# Tuning a nanobody against a bacterial MORN repeat protein

The target is a bacterial MORN repeat variant, possibly one domain of a larger protein: MEQSKPEDYVHYHKDGSVWARGQTRDGVPTGYWEWFRRDGVRMRSGYFERGEQVGEWTTYDRNGAIHKVTVIKPGKRS

The starting binder is a nanobody (VHH): QVQLQESGGGLVQAGESLRLSCAASGGTSSLNVMGWFRQAPGKEREFVASIDLLDDSTYAMDFVKGRFTISRDNSKNTLYLQMNSLKPEDTAVYYCAASSSPPVGFKERYFNYWGQGTQVTVSS

Predicted complex (target, then binder):
Amino acid sequence: MEQSKPEDYVHYHKDGSVWARGQTRDGVPTGYWEWFRRDGVRMRSGYFERGEQVGEWTTYDRNGAIHKVTVIKPGKRS
Amino acid sequence: QVQLQESGGGLVQAGESLRLSCAASGGTSSLNVMGWFRQAPGKEREFVASIDLLDDSTYAMDFVKGRFTISRDNSKNTLYLQMNSLKPEDTAVYYCAASSSPPVGFKERYFNYWGQGTQVTVSS
């Protein structure tokens, strides 16, 4: 099953605007993901590997400026 | 360890209001989201509403939109669910839930801290 393809994933707020987007592999979050407020301003971005948060995770304020960056170390607890 | 404690449930008549509270304690600064689920007899636990702790934006399911309002008091680490115009169909155990991870959906498996639940019973 090493060859299962990542699939694009988009989930929407009730009003039809994008809430979250990224990719899944067999229904499990993988790769780069972004979240958006109802007005389209990015609120959060980061990376998953096999459904677990990895790498840099960034939050953004209501104007879209970077608010906080957290680095999640690989290989420890998931 | 985050601990969640609900209160405010009870028996009310249809059309009345209740306000549920959820007190959070422990390492609450690591939380990204808090919310409410409910479980009616014979049904699966279902998402009701949540609040993103980053910016207080809220999400609520259609079946409660306009009647329930989720909010919080960040100075007290307390989450609220104001339930207005209650109907018998709202009868359920209501659970406070939280996660230290960003939500990728509204399913219960995406929340890693849970309260014990508080019963809400709405009679006609």

The site on the target spans strands bearing aromatic residues such as Y9, W19, W33 and W35, along with M43 and R44. Its loops contribute H13, K14, P29, R37, R38 and R62, among others. Numbering runs sequentially along each chain, without an antibody scheme.

All structures and binding outcomes here come from a prediction model, not from measurement. Each design changes the baseline, the best binder so far. The first baseline is the starting nanobody, which the model cannot place reliably on the target.

## 1. D55Y

From what the model says, D55Y likely diminishes binding. It replaces a CDR2 carboxylate with an aromatic ring. Neither version docks convincingly, so contacts cannot explain the loss, and D55 stays.

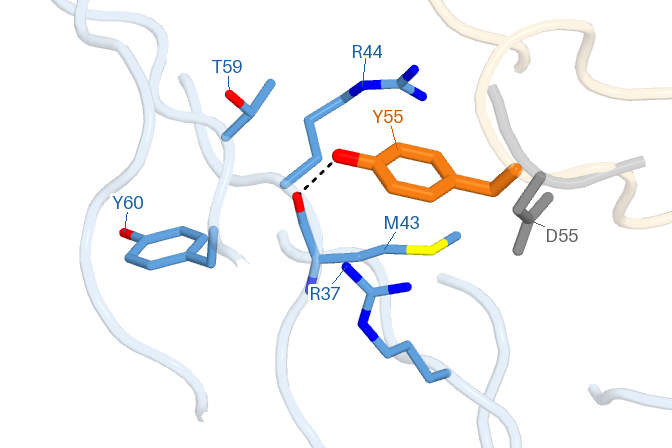
D55Y near target R37, M43 and R44, with the old binder laid onto the new pose; close-ups show old side chains in gray, new ones in orange and target residues in blue. Dashes in these pictures mark polar contacts in a single prediction; the text counts only contacts that most of the models share.

## 2. L54V + S57D + P102A

The L54V + S57D + P102A combination hurts predicted binding. CDR2 gets a smaller hydrophobe and an extra charge, while CDR3 loses a rigid proline. The pose remains uncertain, and we cannot single out a cause.

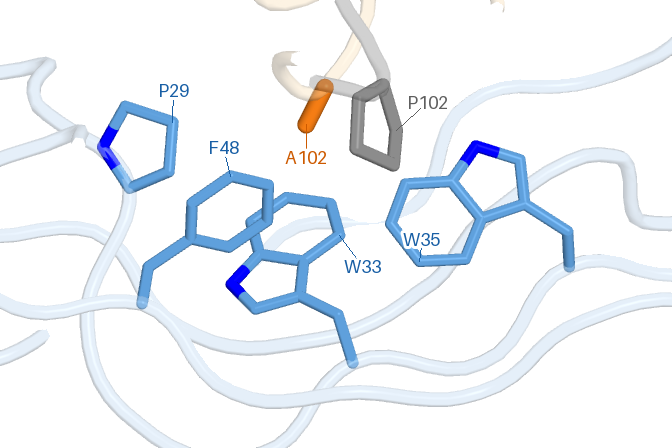
P102A near target P29, W33, W35 and F48, with the old binder laid onto the new pose.

## 3. Y59S

Introduce Y59S and what you get is essentially no shift in predicted binding. Shrinking this CDR2 ring to a small polar side chain leaves the placement unresolved. We keep the baseline.

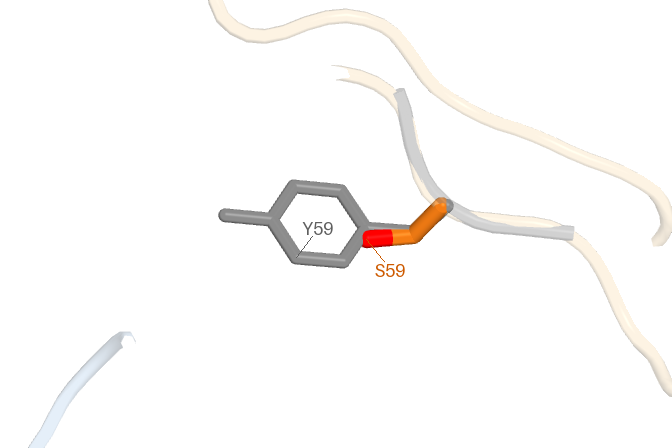
Y59S, with the old binder laid onto the new pose and no target residue close enough to draw.

## 4. L54H + Y59T + P103V

Applied to this binder, L54H + Y59T + P103V is predicted to be detrimental. It makes CDR2 more polar and removes a different CDR3 proline. There is still no dependable interface to interpret, and the set is dropped.

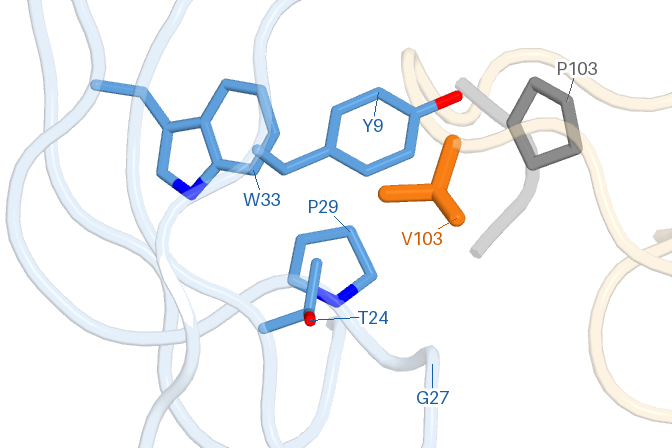
P103V near target Y9, P29 and W33, with the old binder laid onto the new pose.

## 5. N32W + D52W

In silico, the N32W + D52W variant's affinity declines relative to the baseline. Tryptophans in CDR1 and CDR2 offer much more hydrophobic surface, but the added bulk does not settle the binder into place. Both are discarded.

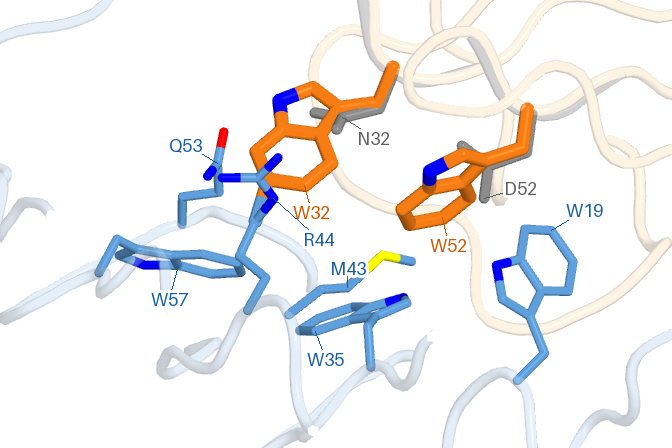
N32W + D52W near target W19, M43 and R44, with the old binder laid onto the new pose.

## 6. L54R + D55E

Per the prediction, L54R + D55E appears to compromise binding. CDR2 gains a positive charge beside a lengthened acid. An arginine may be unwelcome at this arginine-rich site, but without a trustworthy pose that is a guess. The baseline stands.

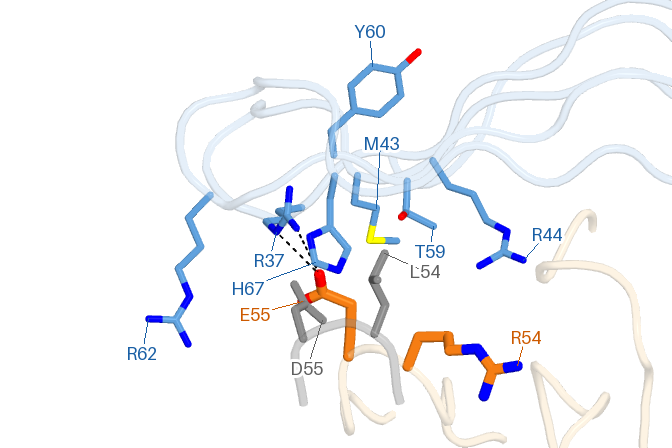
L54R + D55E near target R37, R44 and R62.

## 7. Y59Q + V104I + G105D

The model says Y59Q + V104I + G105D likely enhances binding by a wide margin. A well-defined complex now emerges. In CDR2, Q59 hydrogen-bonds to target H13. In CDR3, I104 nestles against target Y9, P29 and W33, while D105 hydrogen-bonds to Y9 and rests against H11.

Isoleucine plausibly fills this hydrophobic patch better than the smaller valine, with aspartate adding a polar anchor beside it. The changes arrive together, so they share the credit, and all enter the new baseline.

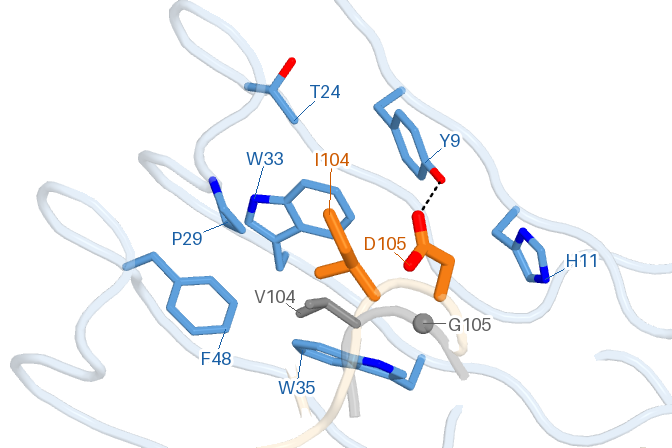
V104I + G105D near target Y9, H11, P29 and W33.

## 8. I104L

The I104L change badly hurts predicted binding. Isoleucine sits against target Y9, P29 and W33, but with leucine the model loses track of the pose. These side chains have the same size and differ in where they branch, which suggests that shape matters here. I104 stays.

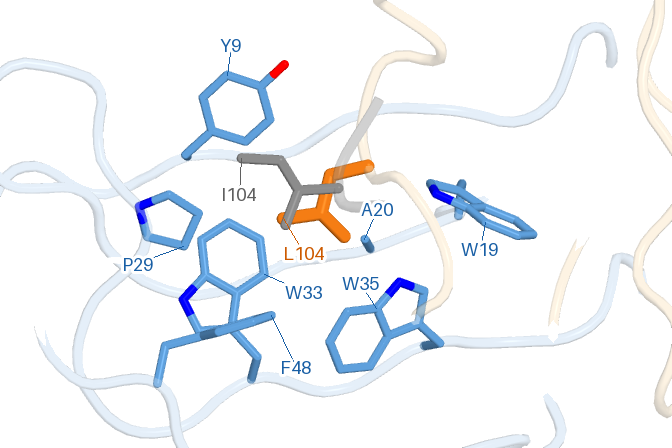
I104L near target Y9, P29 and W33, with the variant laid onto the earlier design's pose.

## 9. Y110W

Introduce Y110W and you get an improvement in predicted binding. Both rings at this CDR3 position lean on target P29, and the binder's P103 now also presses against target W19. Aromatic faces pair well with proline, so the broader indole may cover P29 better and help seat the loop. W110 joins the baseline.

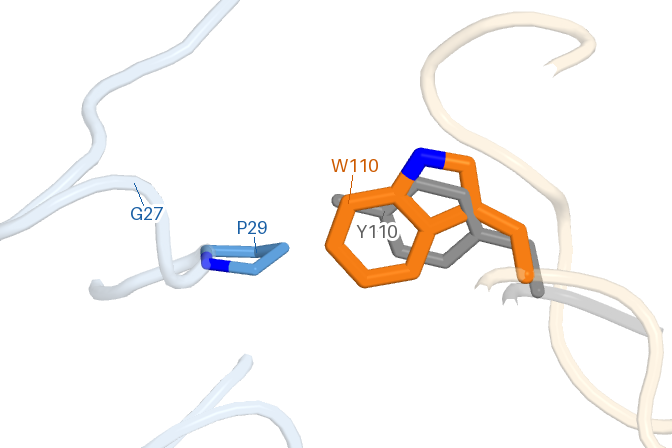
Y110W near target G27 and P29.

## 10. Q59A + I104F

In this binder, Q59A + I104F is predicted to be strongly detrimental. Alanine cannot make glutamine's hydrogen bond to target H13, and phenylalanine may be too bulky for isoleucine's place by Y9, P29 and W33. Either could be why the pose becomes unreliable. Neither is kept.

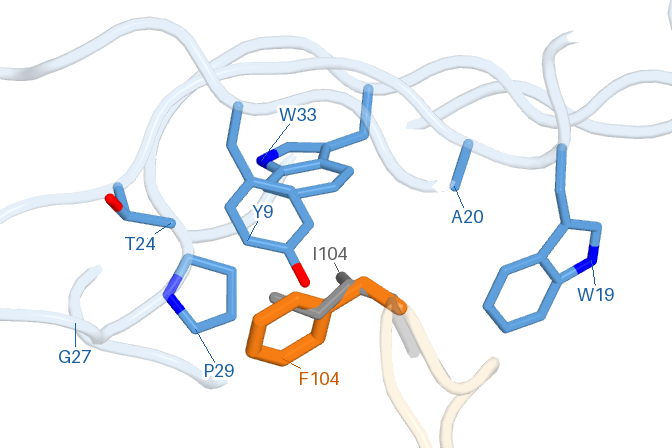
I104F near target Y9, P29 and W33.

## 11. Q59Y

In silico, the Q59Y variant's affinity falls below the baseline's. The restored tyrosine lies against target H13 and K14 but gives up the hydrogen bond to H13, and the binder's P103 loses its nonpolar contact with W19. In this pose, a polar bond seems worth more than ring contact, so we keep Q59.

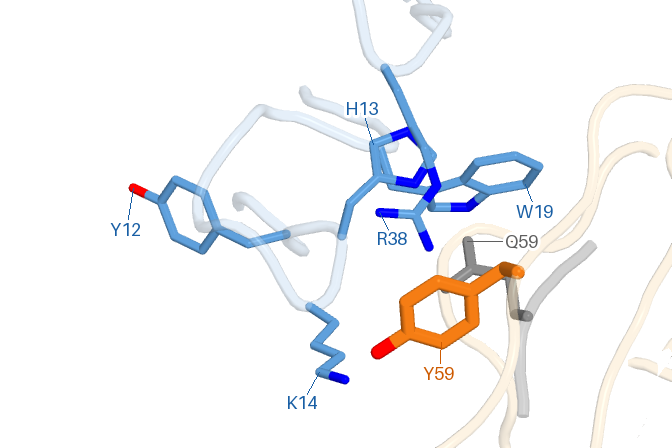
Q59Y near target H13, K14 and R38.

## 12. I104V + D105Y + F106N

Per the model, I104V + D105Y + F106N appears to compromise binding severely. V104 still meets target P29 and W33 but trades Y9 for F48. Y105 touches Y9 and T24 without aspartate's hydrogen bond. N106 only grazes H11, whereas phenylalanine lay against both H11 and W19.

CDR2 is disturbed too. Binder D55 takes over from D52 against target M43 but loses its salt bridge to R37, and T58 loses its backbone hydrogen bond to R38. Remodelling CDR3 apparently shifts the wider interface, and the set is dropped.

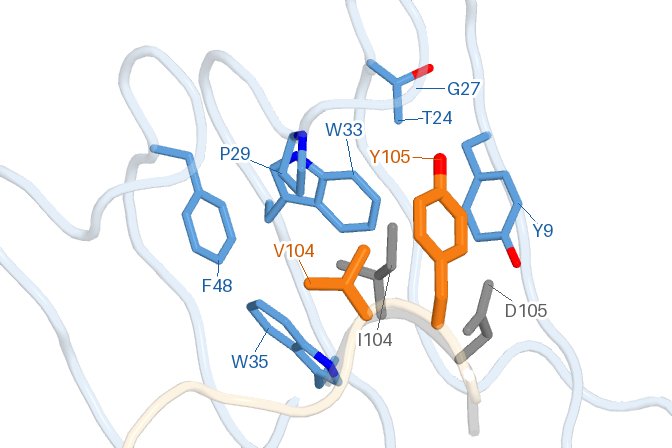
I104V + D105Y near target Y9, T24, P29, W33 and F48.

## 13. T58N + S101G + P103D

From what the model says, T58N + S101G + P103D likely diminishes binding sharply. In the baseline, T58 makes a backbone hydrogen bond to target R38, and S101 hydrogen-bonds to Q53. P103 rests on W19, with its backbone hydrogen-bonded to W19 and W35.

The variant has no settled placement. Losing the serine hydroxyl, loosening CDR3 and putting a charge beside tryptophans could all contribute. The baseline is unchanged.

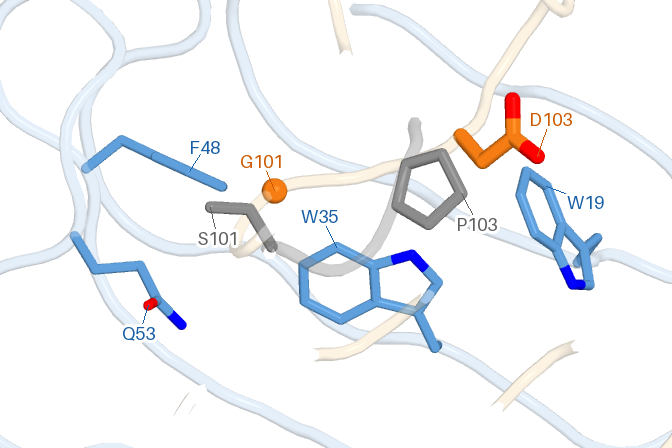
S101G + P103D near target W19, W35 and Q53.

## 14. I104E

The I104E change hurts predicted binding greatly. The binder adopts a different pose, with residue 104 leaving target Y9, P29 and W33. Glutamate instead hydrogen-bonds to H13 and the R38 backbone, forms a salt bridge with R38, and touches R37 and M43.

The hydrophobic patch probably cannot accommodate a charge, and attractive contacts elsewhere do not make up for leaving it. We retain isoleucine.

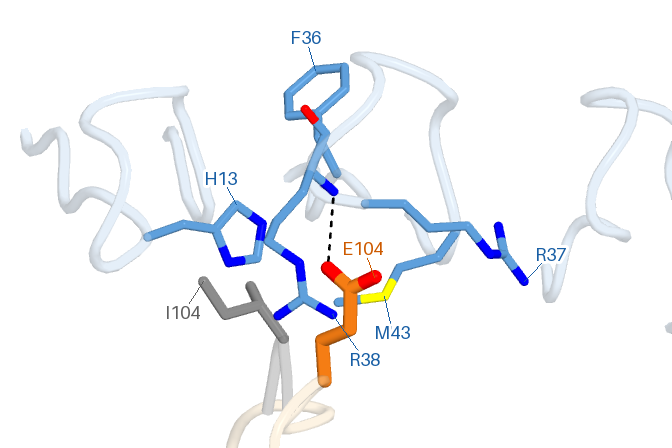
I104E near target H13, R37, R38 and M43, with the old binder laid onto the new pose.

## 15. D105K

Introduce D105K and the result is a steep decline in predicted binding. Aspartate hydrogen-bonds to target Y9 and contacts H11, whereas lysine merely brushes Y9. A long, positive side chain cannot accept a hydrogen bond from the tyrosine hydroxyl, which likely explains why D105 is preferred and stays.

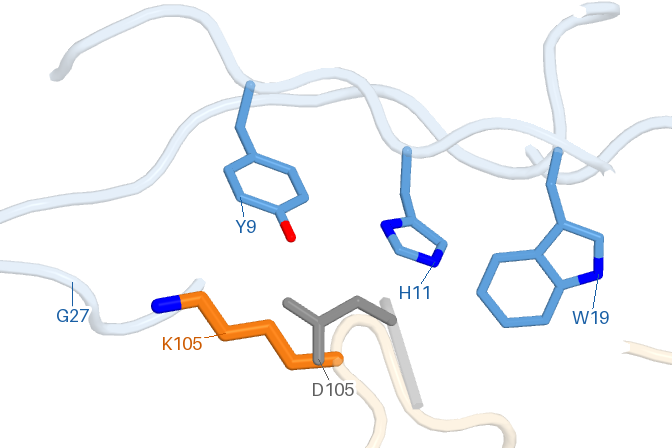
D105K near target Y9 and H11.

## 16. D52N + Q59G + F106A

Applied here, D52N + Q59G + F106A is predicted to be highly detrimental. It neutralizes the acid paired with target R44, removes the side chain bonded to H13 and strips the ring from H11 and W19. The model can no longer place the binder with confidence. We cannot apportion the loss, and none is kept.

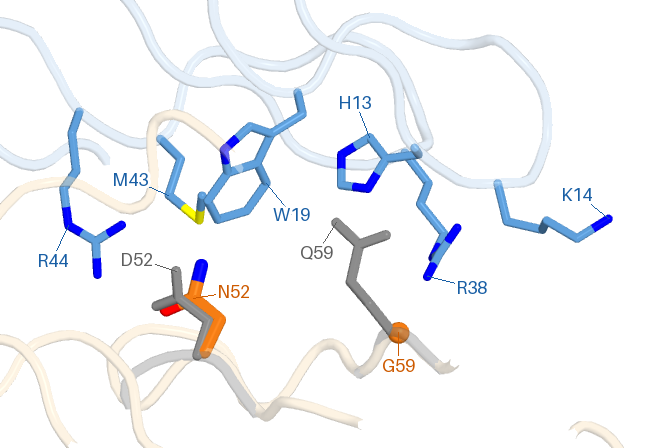
D52N + Q59G near target H13, M43 and R44, with the variant laid onto the earlier design's pose.

## 17. Q59E + S100G

In silico, the Q59E + S100G variant's affinity improves over the baseline. E59 preserves the hydrogen bond to target H13 and lies against that ring. It also gains a hydrogen bond to the K14 backbone and a salt bridge with R38. Position 100 in CDR3 only skims target Q53, as either serine or glycine.

Glutamate has nearly glutamine's shape, plus a charge suited to this basic corner. That is a plausible source of the gain, though glycine's effect on the loop is not tested separately. Both enter the baseline.

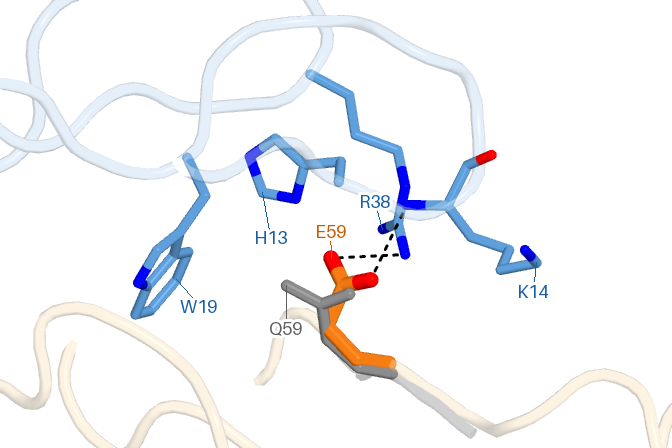
Q59E near target H13, K14 and R38.

## 18. D52S

Per the prediction, D52S appears to compromise binding heavily. Aspartate touches target M43 and forms a salt bridge with R44, while serine makes no lasting contact. The binder's N32 also loses its hold on R44, and D55 its salt bridge to R62. D52 thus seems to organize the surrounding polar network, and it stays.

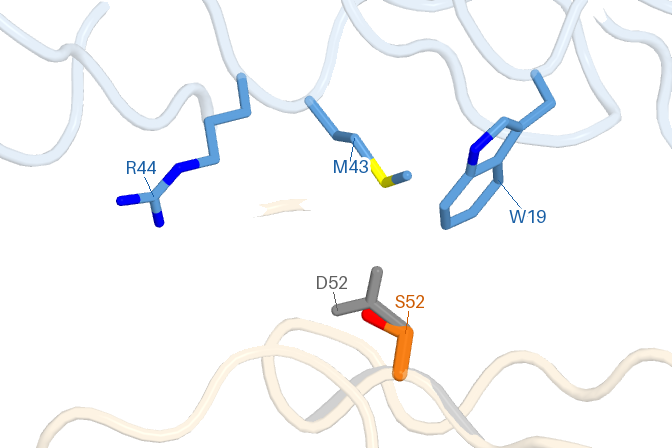
D52S near target W19, M43 and R44.

## The final binder

Design 17 is the best overall, with a confidently modelled interface and far better predicted binding than the start. It carries Y59E + S100G + V104I + G105D + Y110W.

Its sequence is: QVQLQESGGGLVQAGESLRLSCAASGGTSSLNVMGWFRQAPGKEREFVASIDLLDDSTEAMDFVKGRFTISRDNSKNTLYLQMNSLKPEDTAVYYCAASGSPPIDFKERWFNYWGQGTQVTVSS

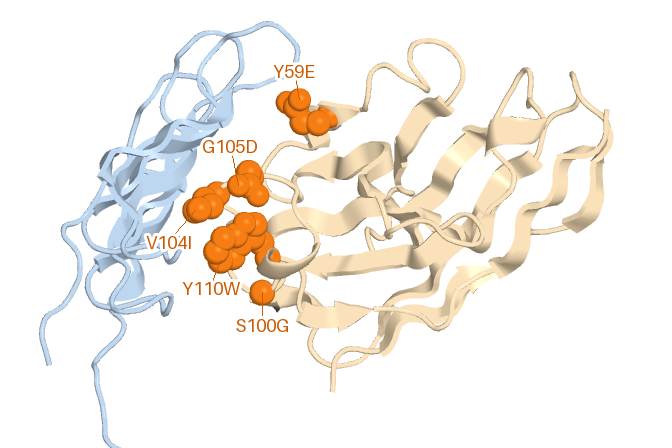
The final complex, with the target in pale blue, the binder in pale orange and side chains that differ from the start as orange spheres.

## What this target wants

The predictions favor a closely fitted CDR3 on the target's aromatic face. Binder position 104 prefers isoleucine against Y9, P29 and W33, and 105 suits a short acid that bonds to Y9. Tryptophan at 110 outperforms tyrosine on P29. Binder P102 contacts target W35, R44 and W57, P103 meets W19 and W35, F106 covers H11 and W19, and S101 bonds to Q53. These four were changed only in combinations, so their individual importance is less certain.

On the target's basic side, the model favors acids. Binder D52 pairs with R44, D55 with R37 and R62, E59 with R38, and framework D62 with K14. Position 59 does best with a polar side chain that also reaches H13. Binder N32 adds a hydrogen bond to R44, while L54 supplies nonpolar contact with M43, R44 and T59.

The predictions argue against different branching or a charge at 104, lysine at 105, a return to tyrosine at 59, and replacing the acid at 52 with serine.